Ranking minibinder variants against an alginate export domain-containing protein

The target is an alginate export domain-containing protein from Verrucomicrobiota, possibly a single domain of it.

Target sequence: MRFICAVALLLGLSSVARADTERGNLPVALNSDFEFRKAKIYTLSQNPYVRGQKAPGPADAGKKGLSRSRSVDQEASLNFERSYRLHGAVTGLDQRQRFGQYFDFFWRAKRPSDVTVRFEYKQEKLKAFVQAKEQTYQNVNGTNRSEFRVVGDEYFDDGQVLAWRCLLIEHGRTVAEKRSFLWD

Starting binder: SELIRRMILETMYMFTALQIEWQNTDDDYENRKYDRMLYADMEMLYGRMMALKRLLRIVEAMQ

Computed backbone of the complex, before any changes:
């Protein structure tokens, strides 16, 4: 309804600024007062076991890094995350709206600032087209967590995110950036 | 050339899965070896992906 139109208008403004790709072309003023930590990325799929992530790594003869082992703590964390994300999803339709990808960015501002966190991503079925989501923080200081979701219809319609970046923006300038290795 | 395109996509999926695992691994002493192994596998897959893209260009130029 009108709220959806308003959201589309904001994304439309970002899309008009074509800027969704070219948002990364904002003046760059990288600043040591802002920093990203490692992102946490969770994919919730219909298949609850590792088969959906089969063979992650080269299977070349002579390579030793083939067999990767998660720590017990890491496996426990993944199992907890699945239960948490599916909590309250009783029907298959409820669960479908929870399936997809969850991107948690941890970042720090070393002084009070107004920060826009912009998540830009490319999904497998949309090829080079850049999608964007933003969250705005006022007078923020210290460690912050920003979560972006690509779940439900957005995920099933256009596929998983294969490339992404996250920007911290202060006064229209990119002050920090974190990108996946396939972002180009 | 459909086979090559499929191989590229599969390599991208494998790379993406490793990058997610790498991102989720805590940066502490006990995980440094695992983290380095993930990164090394990512480098291998990236190189494989680039080689496949080059091969695709060659095959398509022959058509």
């Amino acid at each position: 309804m009108r709220f959806i139109c308003a959201v589309a208008l904001l994304l439309g403004l970002s899309s008009v600024a074509r800027a969704d790709t070219e948002r990364g072309n904002l003046p760059v003023a990288l600043n040591s007062d802002f920093e990203f930590r490692k992102a946490k990325i969770y994919t919730l799929s219909q298949n609850p076991y590792v088969r959906g992530q089969k063979a992650p790594g080269p299977a070349d003869a002579g390579k030793k890094g083939l067999s990767r082992s998660r720590s017990v703590d890491q496996e426990a964390s993944l199992n907890f995350e699945r239960s948490y994300r599916l909590h309250g999803a009783v029907t298959g339709l409820d669960q479908r709206q929870r399936f997809g990808q969850y991107f948690d960015f941890f970042w720090r501002a070393k002084r009070p600032s107004d920060v826009t966190v912009r998540f830009e991503y490319k999904q497998e079925k949309l090829k080079a087209f850049v999608q964007a989501k933003e969250q705005t923080y006022q007078n923020v200081n210290g460690t912050n967590r920003s979560e972006f979701r690509v779940v439900g219809d957005e995920y099933f319609d256009d596929g998983q995110v294969l490339a992404w970046r996250c920007l911290l923006i202060e006064h229209g300038r990119t002050v920090a950036e974190k990108r996946s290795f396939l972002w180009d | 050339s459909e086979l090559i395109r499929r191989m590229i996509l599969e390599t991208m999926y494998m790379f993406t899965a490793l990058q997610i695992e790498w991102q989720n691994t805590d940066d502490d002493y006990e995980n440094r070896k695992y983290d380095r192994m993930l990164y090394a596998d990512m480098e291998m897959l990236y190189g494989r992906m680039m080689a496949l893209k080059r091969l695709l260009r060659i095959v398509e130029a022959m058509q």

Every structure and every verdict on binding here comes from computation, with no experimental measurement behind it.

1. Q: Is binding impaired by mutating threonine 16 to tyrosine, in the binder's first helix? A: Yes, it is predicted to be impaired, so the starting design remains our baseline, the best design so far. Neither binder can be placed reliably on the target. A bulky ring may fit poorly where a small side chain sat, but we have no contacts to confirm that.

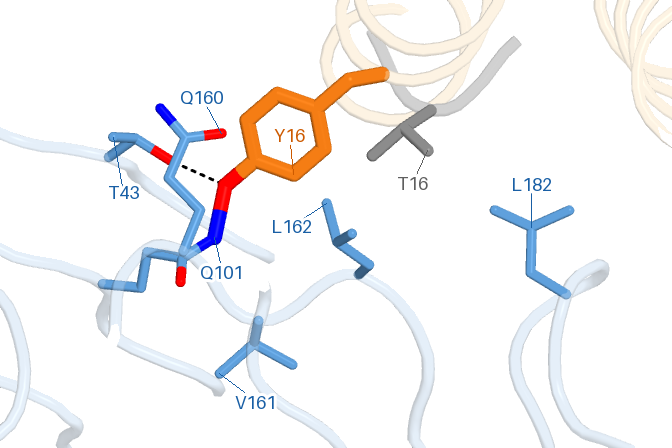
Threonine 16 to tyrosine, with the old side chain in gray, the new one in orange and target residues, including Gln160, Val161 and Leu162, in blue. Here and below, any dashes link polar atoms that lie close in one sampled model; some don't hold up in repeat predictions, and the text doesn't count them.

2. Q: True or false: with methionine 44 to isoleucine, in the second helix, the binder no longer binds as well as the baseline. A: False; it is predicted to bind about as well, and Met44 stays. One hydrophobic side chain replaces another, and the binder's placement remains uncertain.

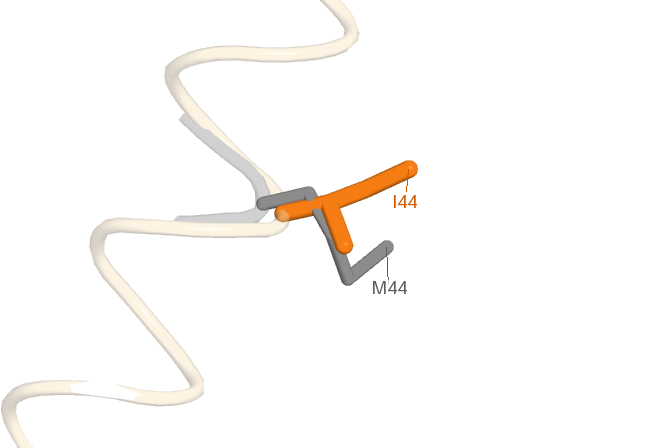
Methionine 44 to isoleucine, with the old binder laid onto the new pose and no target residue near enough to draw.

3. Q: If glutamine 23 to arginine goes into the first helix, is the complex more or less stable? A: Less stable, by prediction, so we keep Gln23. A neutral amide gives way to a longer, positively charged side chain. Without a dependable pose for either, we cannot tell whether size or charge matters.

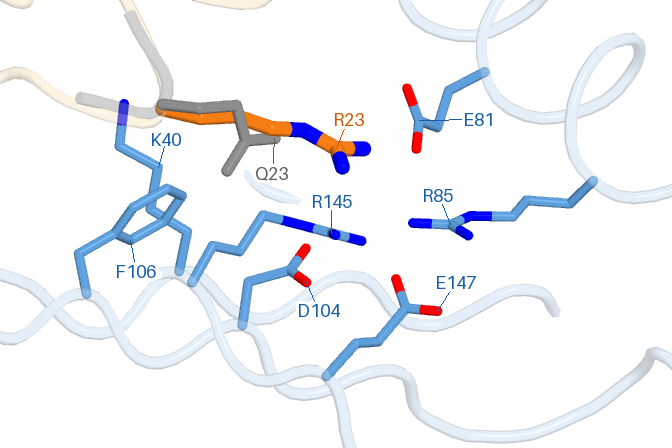
Glutamine 23 to arginine, with the old binder laid onto the new pose, near target residues including Glu81, Asp104 and Phe106.

4. Q: Would glutamine 23 to valine be a gain or a loss for binding? A: A predicted loss, and the baseline stands. Again there is no trustworthy pose to inspect. Since small, nonpolar valine and long, charged arginine both fall short, glutamine's own combination of reach and hydrogen bonding may be useful here.

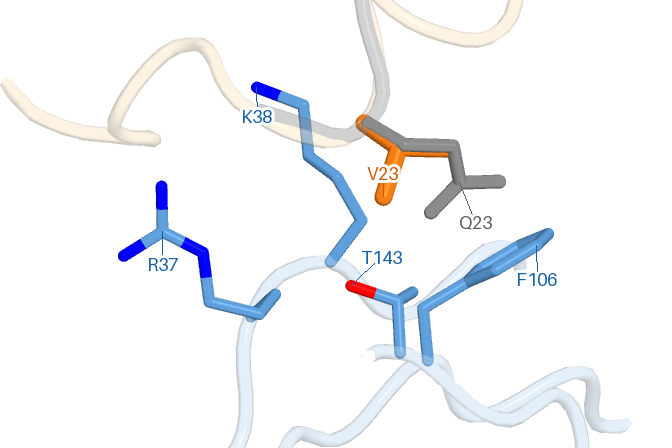
Glutamine 23 to valine, with the old binder laid onto the new pose, near target Arg37, Lys38, Phe106 and Thr143.

5. Q: Is binding impaired by methionine 44 to tyrosine? A: No, predicted binding is preserved, and the baseline is unchanged. Methionine's contacts are unknown, and the tyrosine finds no consistent partner on the target, which may be why its ring and hydroxyl add nothing.

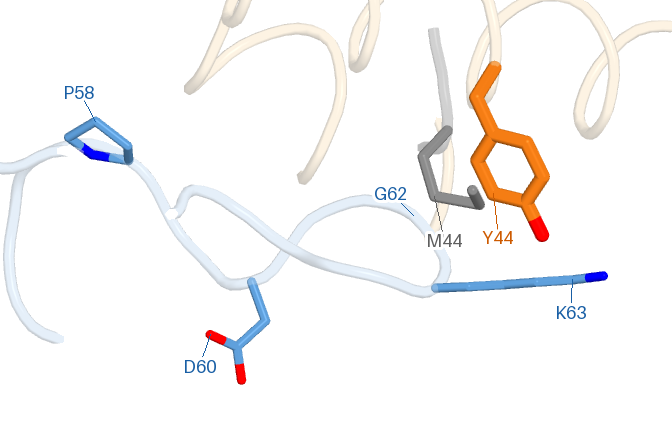
Methionine 44 to tyrosine, with target Pro58, Asp60, Gly62 and Lys63.

6. Q: True or false: methionine 44 to leucine weakens the binder's hold on the target. A: False; the computed hold is about the same, and we retain methionine. Neither version settles into a clear pose. With isoleucine, tyrosine and leucine all tolerated, this position seems indifferent to the shape of a largely hydrophobic side chain.

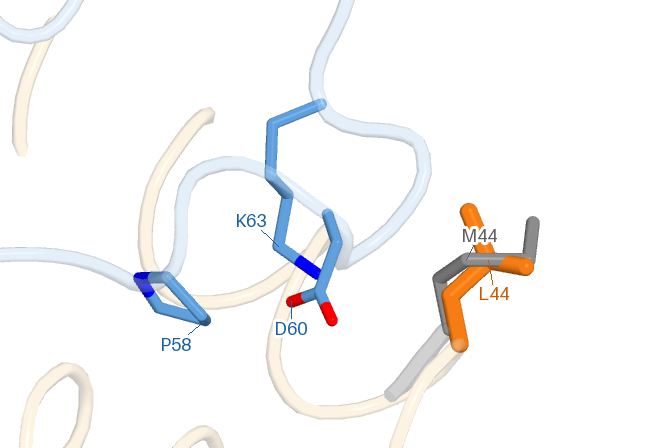
Methionine 44 to leucine, with target Pro58, Asp60 and Lys63.

7. Q: With leucine 38 to glutamate in the second helix, is the complex more or less stable? A: It is modelled as less stable, so Leu38 stays. The mutation puts a negative charge in place of a hydrocarbon side chain, but both placements are too uncertain for contacts to explain the result.

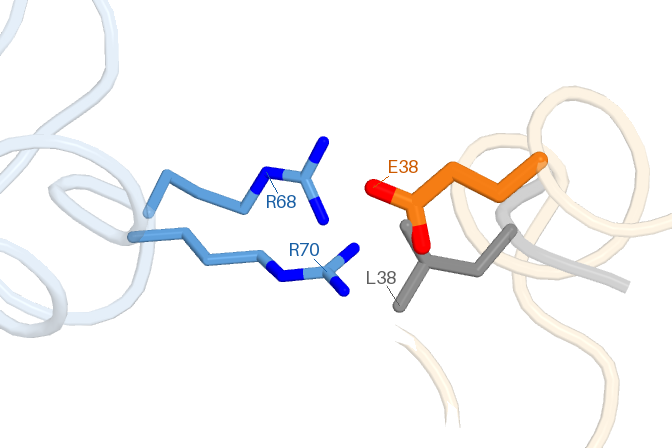
Leucine 38 to glutamate, with target Arg68 and Arg70.

8. Q: Would leucine 9 to proline, in the first helix, be a gain or a loss? A: Neither one, in the prediction, and Leu9 is kept. Proline usually disrupts a helix because it lacks a backbone amide hydrogen. A baseline with no well-defined binding mode may simply have little to lose, and the variant has none either.

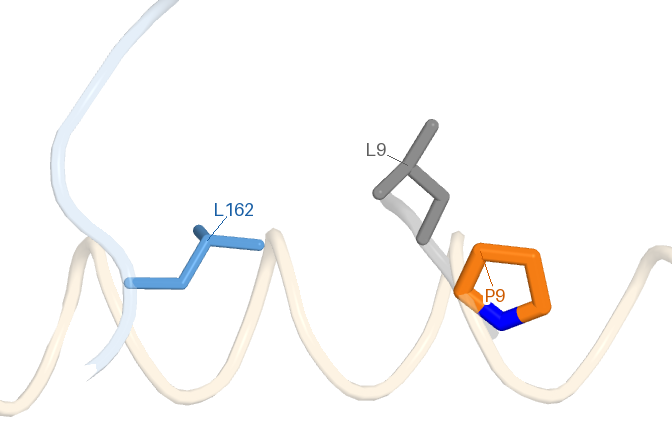
Leucine 9 to proline, with target Leu162.

9. Q: Does binding suffer from glutamate 21 to isoleucine, also in the first helix? A: Yes, it is expected to suffer, so Glu21 remains. The mutation removes a charge and adds a branched, oily side chain. Either could matter, as the models do not establish where these binders sit.

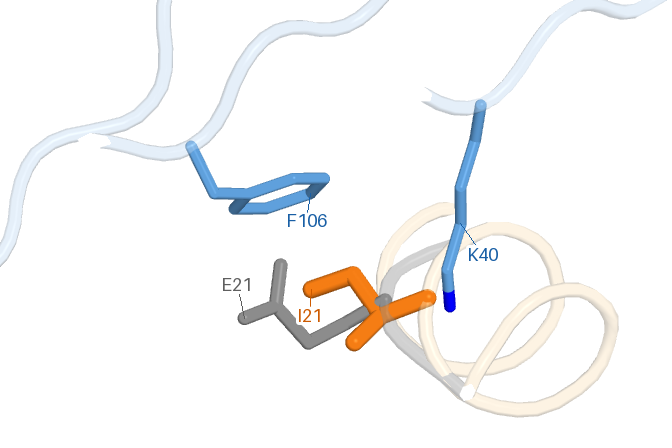
Glutamate 21 to isoleucine, with the old binder laid onto the new pose, near target Lys40 and Phe106.

10. Q: True or false: with tyrosine 13 to isoleucine, in the first helix, the binder binds less well than the baseline. A: False; it is predicted to bind better, and this variant becomes the baseline. The tyrosine version has no reliable placement, whereas Ile13 rests against the target's Glu124 and Leu162. A compact hydrophobic side chain plausibly fits beside that leucine better than a large ring with a polar tip.

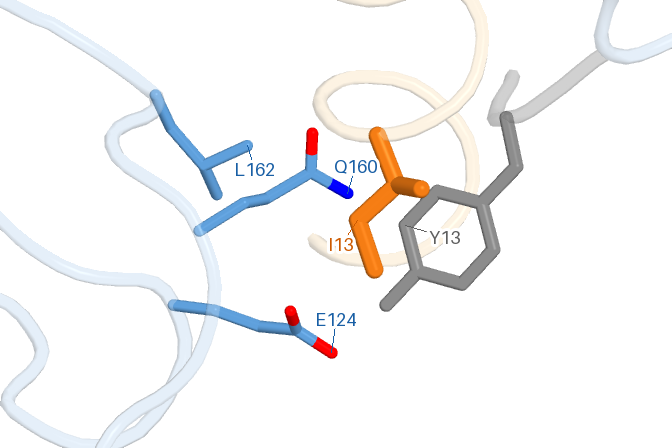
Tyrosine 13 to isoleucine, with target Glu124, Gln160 and Leu162.

11. Q: If glutamate 21 to alanine goes into this baseline, is the complex more or less stable? A: Less stable, as computed, so we keep Glu21. The glutamate lies against the target's Arg70, forms a salt bridge with it and hydrogen bonds to target Gln74; alanine makes no lasting contact. The binder shifts, bringing its Gln23 against target Ala39, but its Thr25 loses a hydrogen bond to target Gln74 and its Tyr34 leaves target Ser69. The lost polar links probably outweigh the new contact.

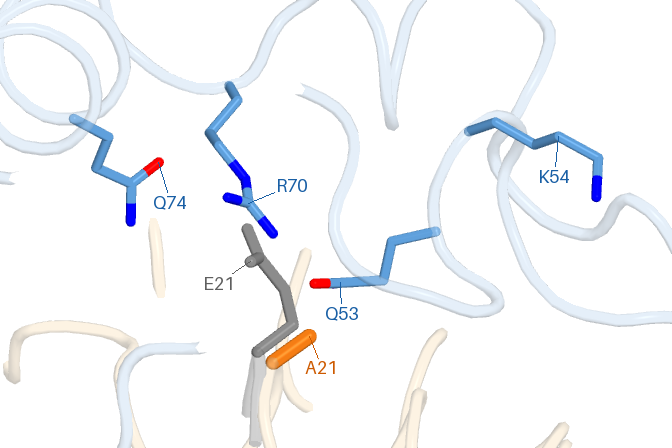
Glutamate 21 to alanine, with target Gln53, Lys54, Arg70 and Gln74.

12. Q: Is alanine 17 to proline, in the first helix, a gain or a loss for binding? A: Neither is predicted, and Ala17 stays. Alanine only grazes the target's Lys54 and Ala55, and proline has no regular partner. As the binder moves, its Asn24 meets target Ile41, while its Glu21 loses the hydrogen bond to target Gln74 and its Tyr34 parts from target Arg70. These changes may roughly cancel, though they do not explain why the helix tolerates proline.

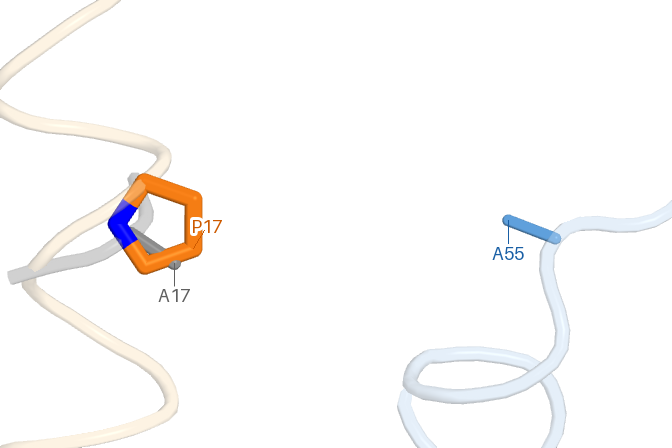
Alanine 17 to proline, with target Ala55.

13. Q: Is binding impaired by phenylalanine 15 to isoleucine, in the first helix? A: Not at all; it is predicted to be enhanced, and Ile15 joins Ile13 in the baseline. Both side chains nestle against the target's Phe181 and Leu182, but the binder repositions. Its Trp22 now leans on target Lys38 and makes a backbone hydrogen bond to it, and its Gln23 hydrogen bonds to the backbone of target Ala39. In exchange, binder Ile13 leaves target Glu124 and Leu162, and binder Thr25 loses its hydrogen bond to target Gln74. The smaller side chain may let the helix seat better while still covering the hydrophobic patch.

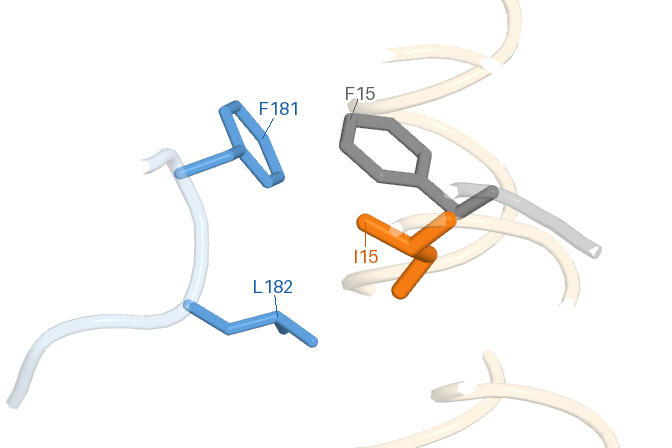
Phenylalanine 15 to isoleucine, with target Phe181 and Leu182.

14. Q: True or false: with glutamate 21 to glutamine, the binder no longer binds as well. A: False; modelled binding is about equal, and Glu21 is retained. In this baseline's pose the glutamate has no persistent target contact, and glutamine merely brushes the target's Ala55 and Gln74. Removing the charge probably costs little because there is now no steady salt bridge to break.

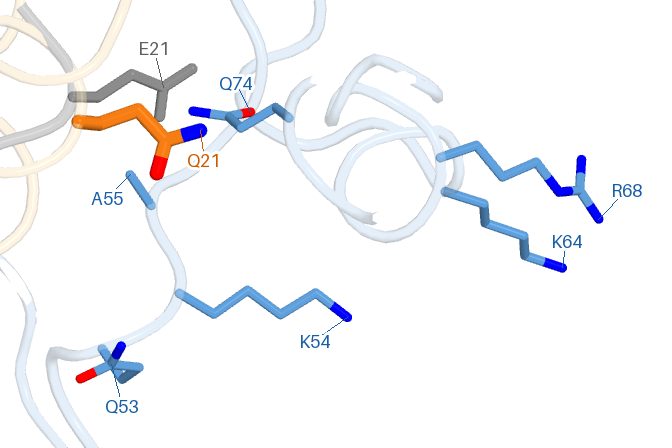
Glutamate 21 to glutamine, with target residues including Lys54, Ala55 and Gln74.

15. Q: If tyrosine 46 to valine goes into the second helix, is the complex more or less stable? A: Less stable, the prediction says, so Tyr46 stays. Tyrosine covers both Phe181 and Leu182 of the target, while valine reaches only Phe181. The binder's Glu43 also loses touch with that phenylalanine. Valine appears too short to span the patch.

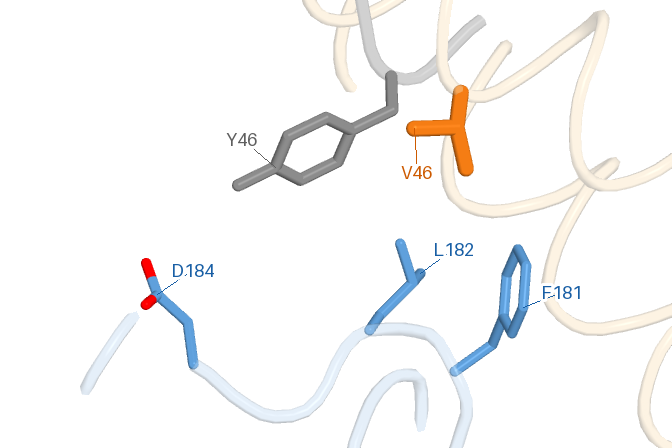
Tyrosine 46 to valine, with target Phe181, Leu182 and Asp184.

16. Q: Would leucine 38 to glycine be a gain or a loss? A: A loss in predicted binding, and Leu38 stays. Leucine makes only glancing contact with the target's Asp60, and glycine makes none that lasts. Yet the pose changes: binder Trp22 loses its packing and hydrogen bond with target Lys38, and binder Gln23 its hydrogen bond to target Ala39. Since glutamate also fares worse here, leucine may support the binder's own fold and so hold other residues in place.

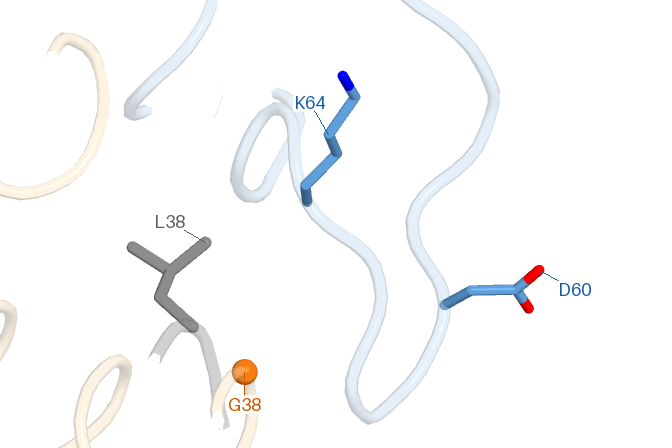
Leucine 38 to glycine, with target Asp60 and Lys64.

17. Q: Is binding impaired by glutamine 23 to phenylalanine? A: Yes, the model has it impaired, and we keep Gln23. Glutamine sits against the target's Ala39 and Ile41 and hydrogen bonds to the Ala39 backbone. Phenylalanine touches both and also reaches target Trp164 and Lys178, but the hydrogen bond is gone and the binder moves. Together with arginine and valine, this suggests that a well-placed amide is worth more here than broader contact.

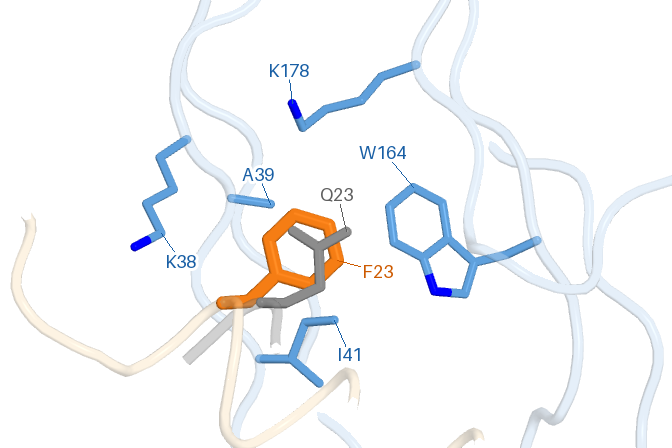
Glutamine 23 to phenylalanine, with target Lys38, Ala39, Ile41, Trp164 and Lys178.

18. Q: True or false: with glutamine 19 to aspartate, in the first helix, the binder falls behind the baseline. A: False; it is predicted to bind far better and becomes the baseline. Like glutamine, aspartate contacts the target's Ser180 and Phe181 and hydrogen bonds to the Phe181 backbone. Elsewhere, binder Gln23 gains contact with target Trp164. So small a change in contacts does not explain so large a gain. Perhaps the shorter, charged side chain makes a better hydrogen bond, or suits a site that includes the target's Lys178 and Arg179.

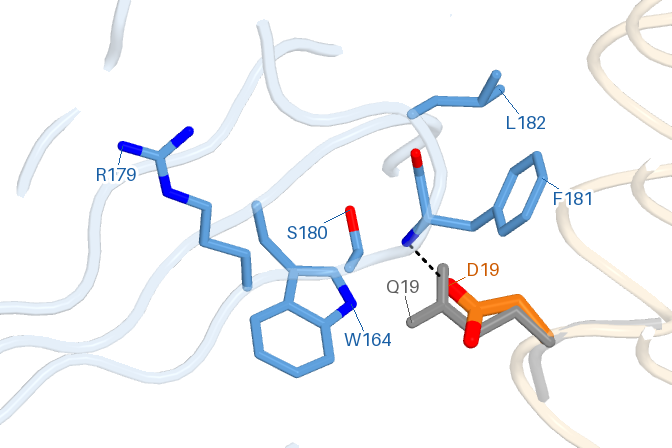
Glutamine 19 to aspartate, with target Trp164, Arg179, Ser180, Phe181 and Leu182.

The best design overall carries tyrosine 13 to isoleucine, phenylalanine 15 to isoleucine and glutamine 19 to aspartate. It is predicted to bind far better than the starting binder, through a confidently modelled interface.

Final binder: SELIRRMILETMIMITALDIEWQNTDDDYENRKYDRMLYADMEMLYGRMMALKRLLRIVEAMQ

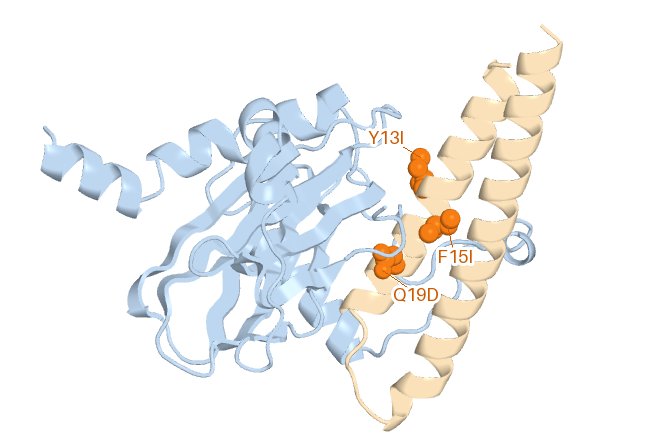
The whole final complex, with the target in pale blue, the binder in pale orange and side chains that differ from the start as orange spheres.

What, then, does this target want from a binder? The predictions favor hydrophobic cover for its Phe181 and Leu182. Binder Ile15 and Tyr46 touch both, with Tyr39, Met42 and Glu43 around the phenylalanine and Met12 and Met49 on the leucine. Size depends on position: isoleucine is preferred to the original aromatic residues at 13 and 15, while tyrosine is preferred to valine at 46. In the final model, binder Ile13 meets target Gln160, and binder Leu9 meets target Glu124.

The predictions also favor polar side chains that reach the target's backbone: binder Thr16 to Leu162, Asp19 to Phe181 and Gln23 to Ala39. Acidic binder residues form salt bridges as well, Glu21 with target Arg70, Asp26 with target Lys40, and Asp27 and Asp35 with target Lys38, although no variant tests those three aspartates. Binder Trp22, Asn24 and Thr25 add hydrogen bonds along the target stretch from Lys38 to Ile41.

The models argue against tyrosine at binder position 16, alanine or isoleucine at 21, replacing Gln23, shortening Tyr46 to valine, or trading Leu38 for glutamate or glycine. Position 44 offers no predicted gain from any side chain tried, and neither does proline at 9 or 17.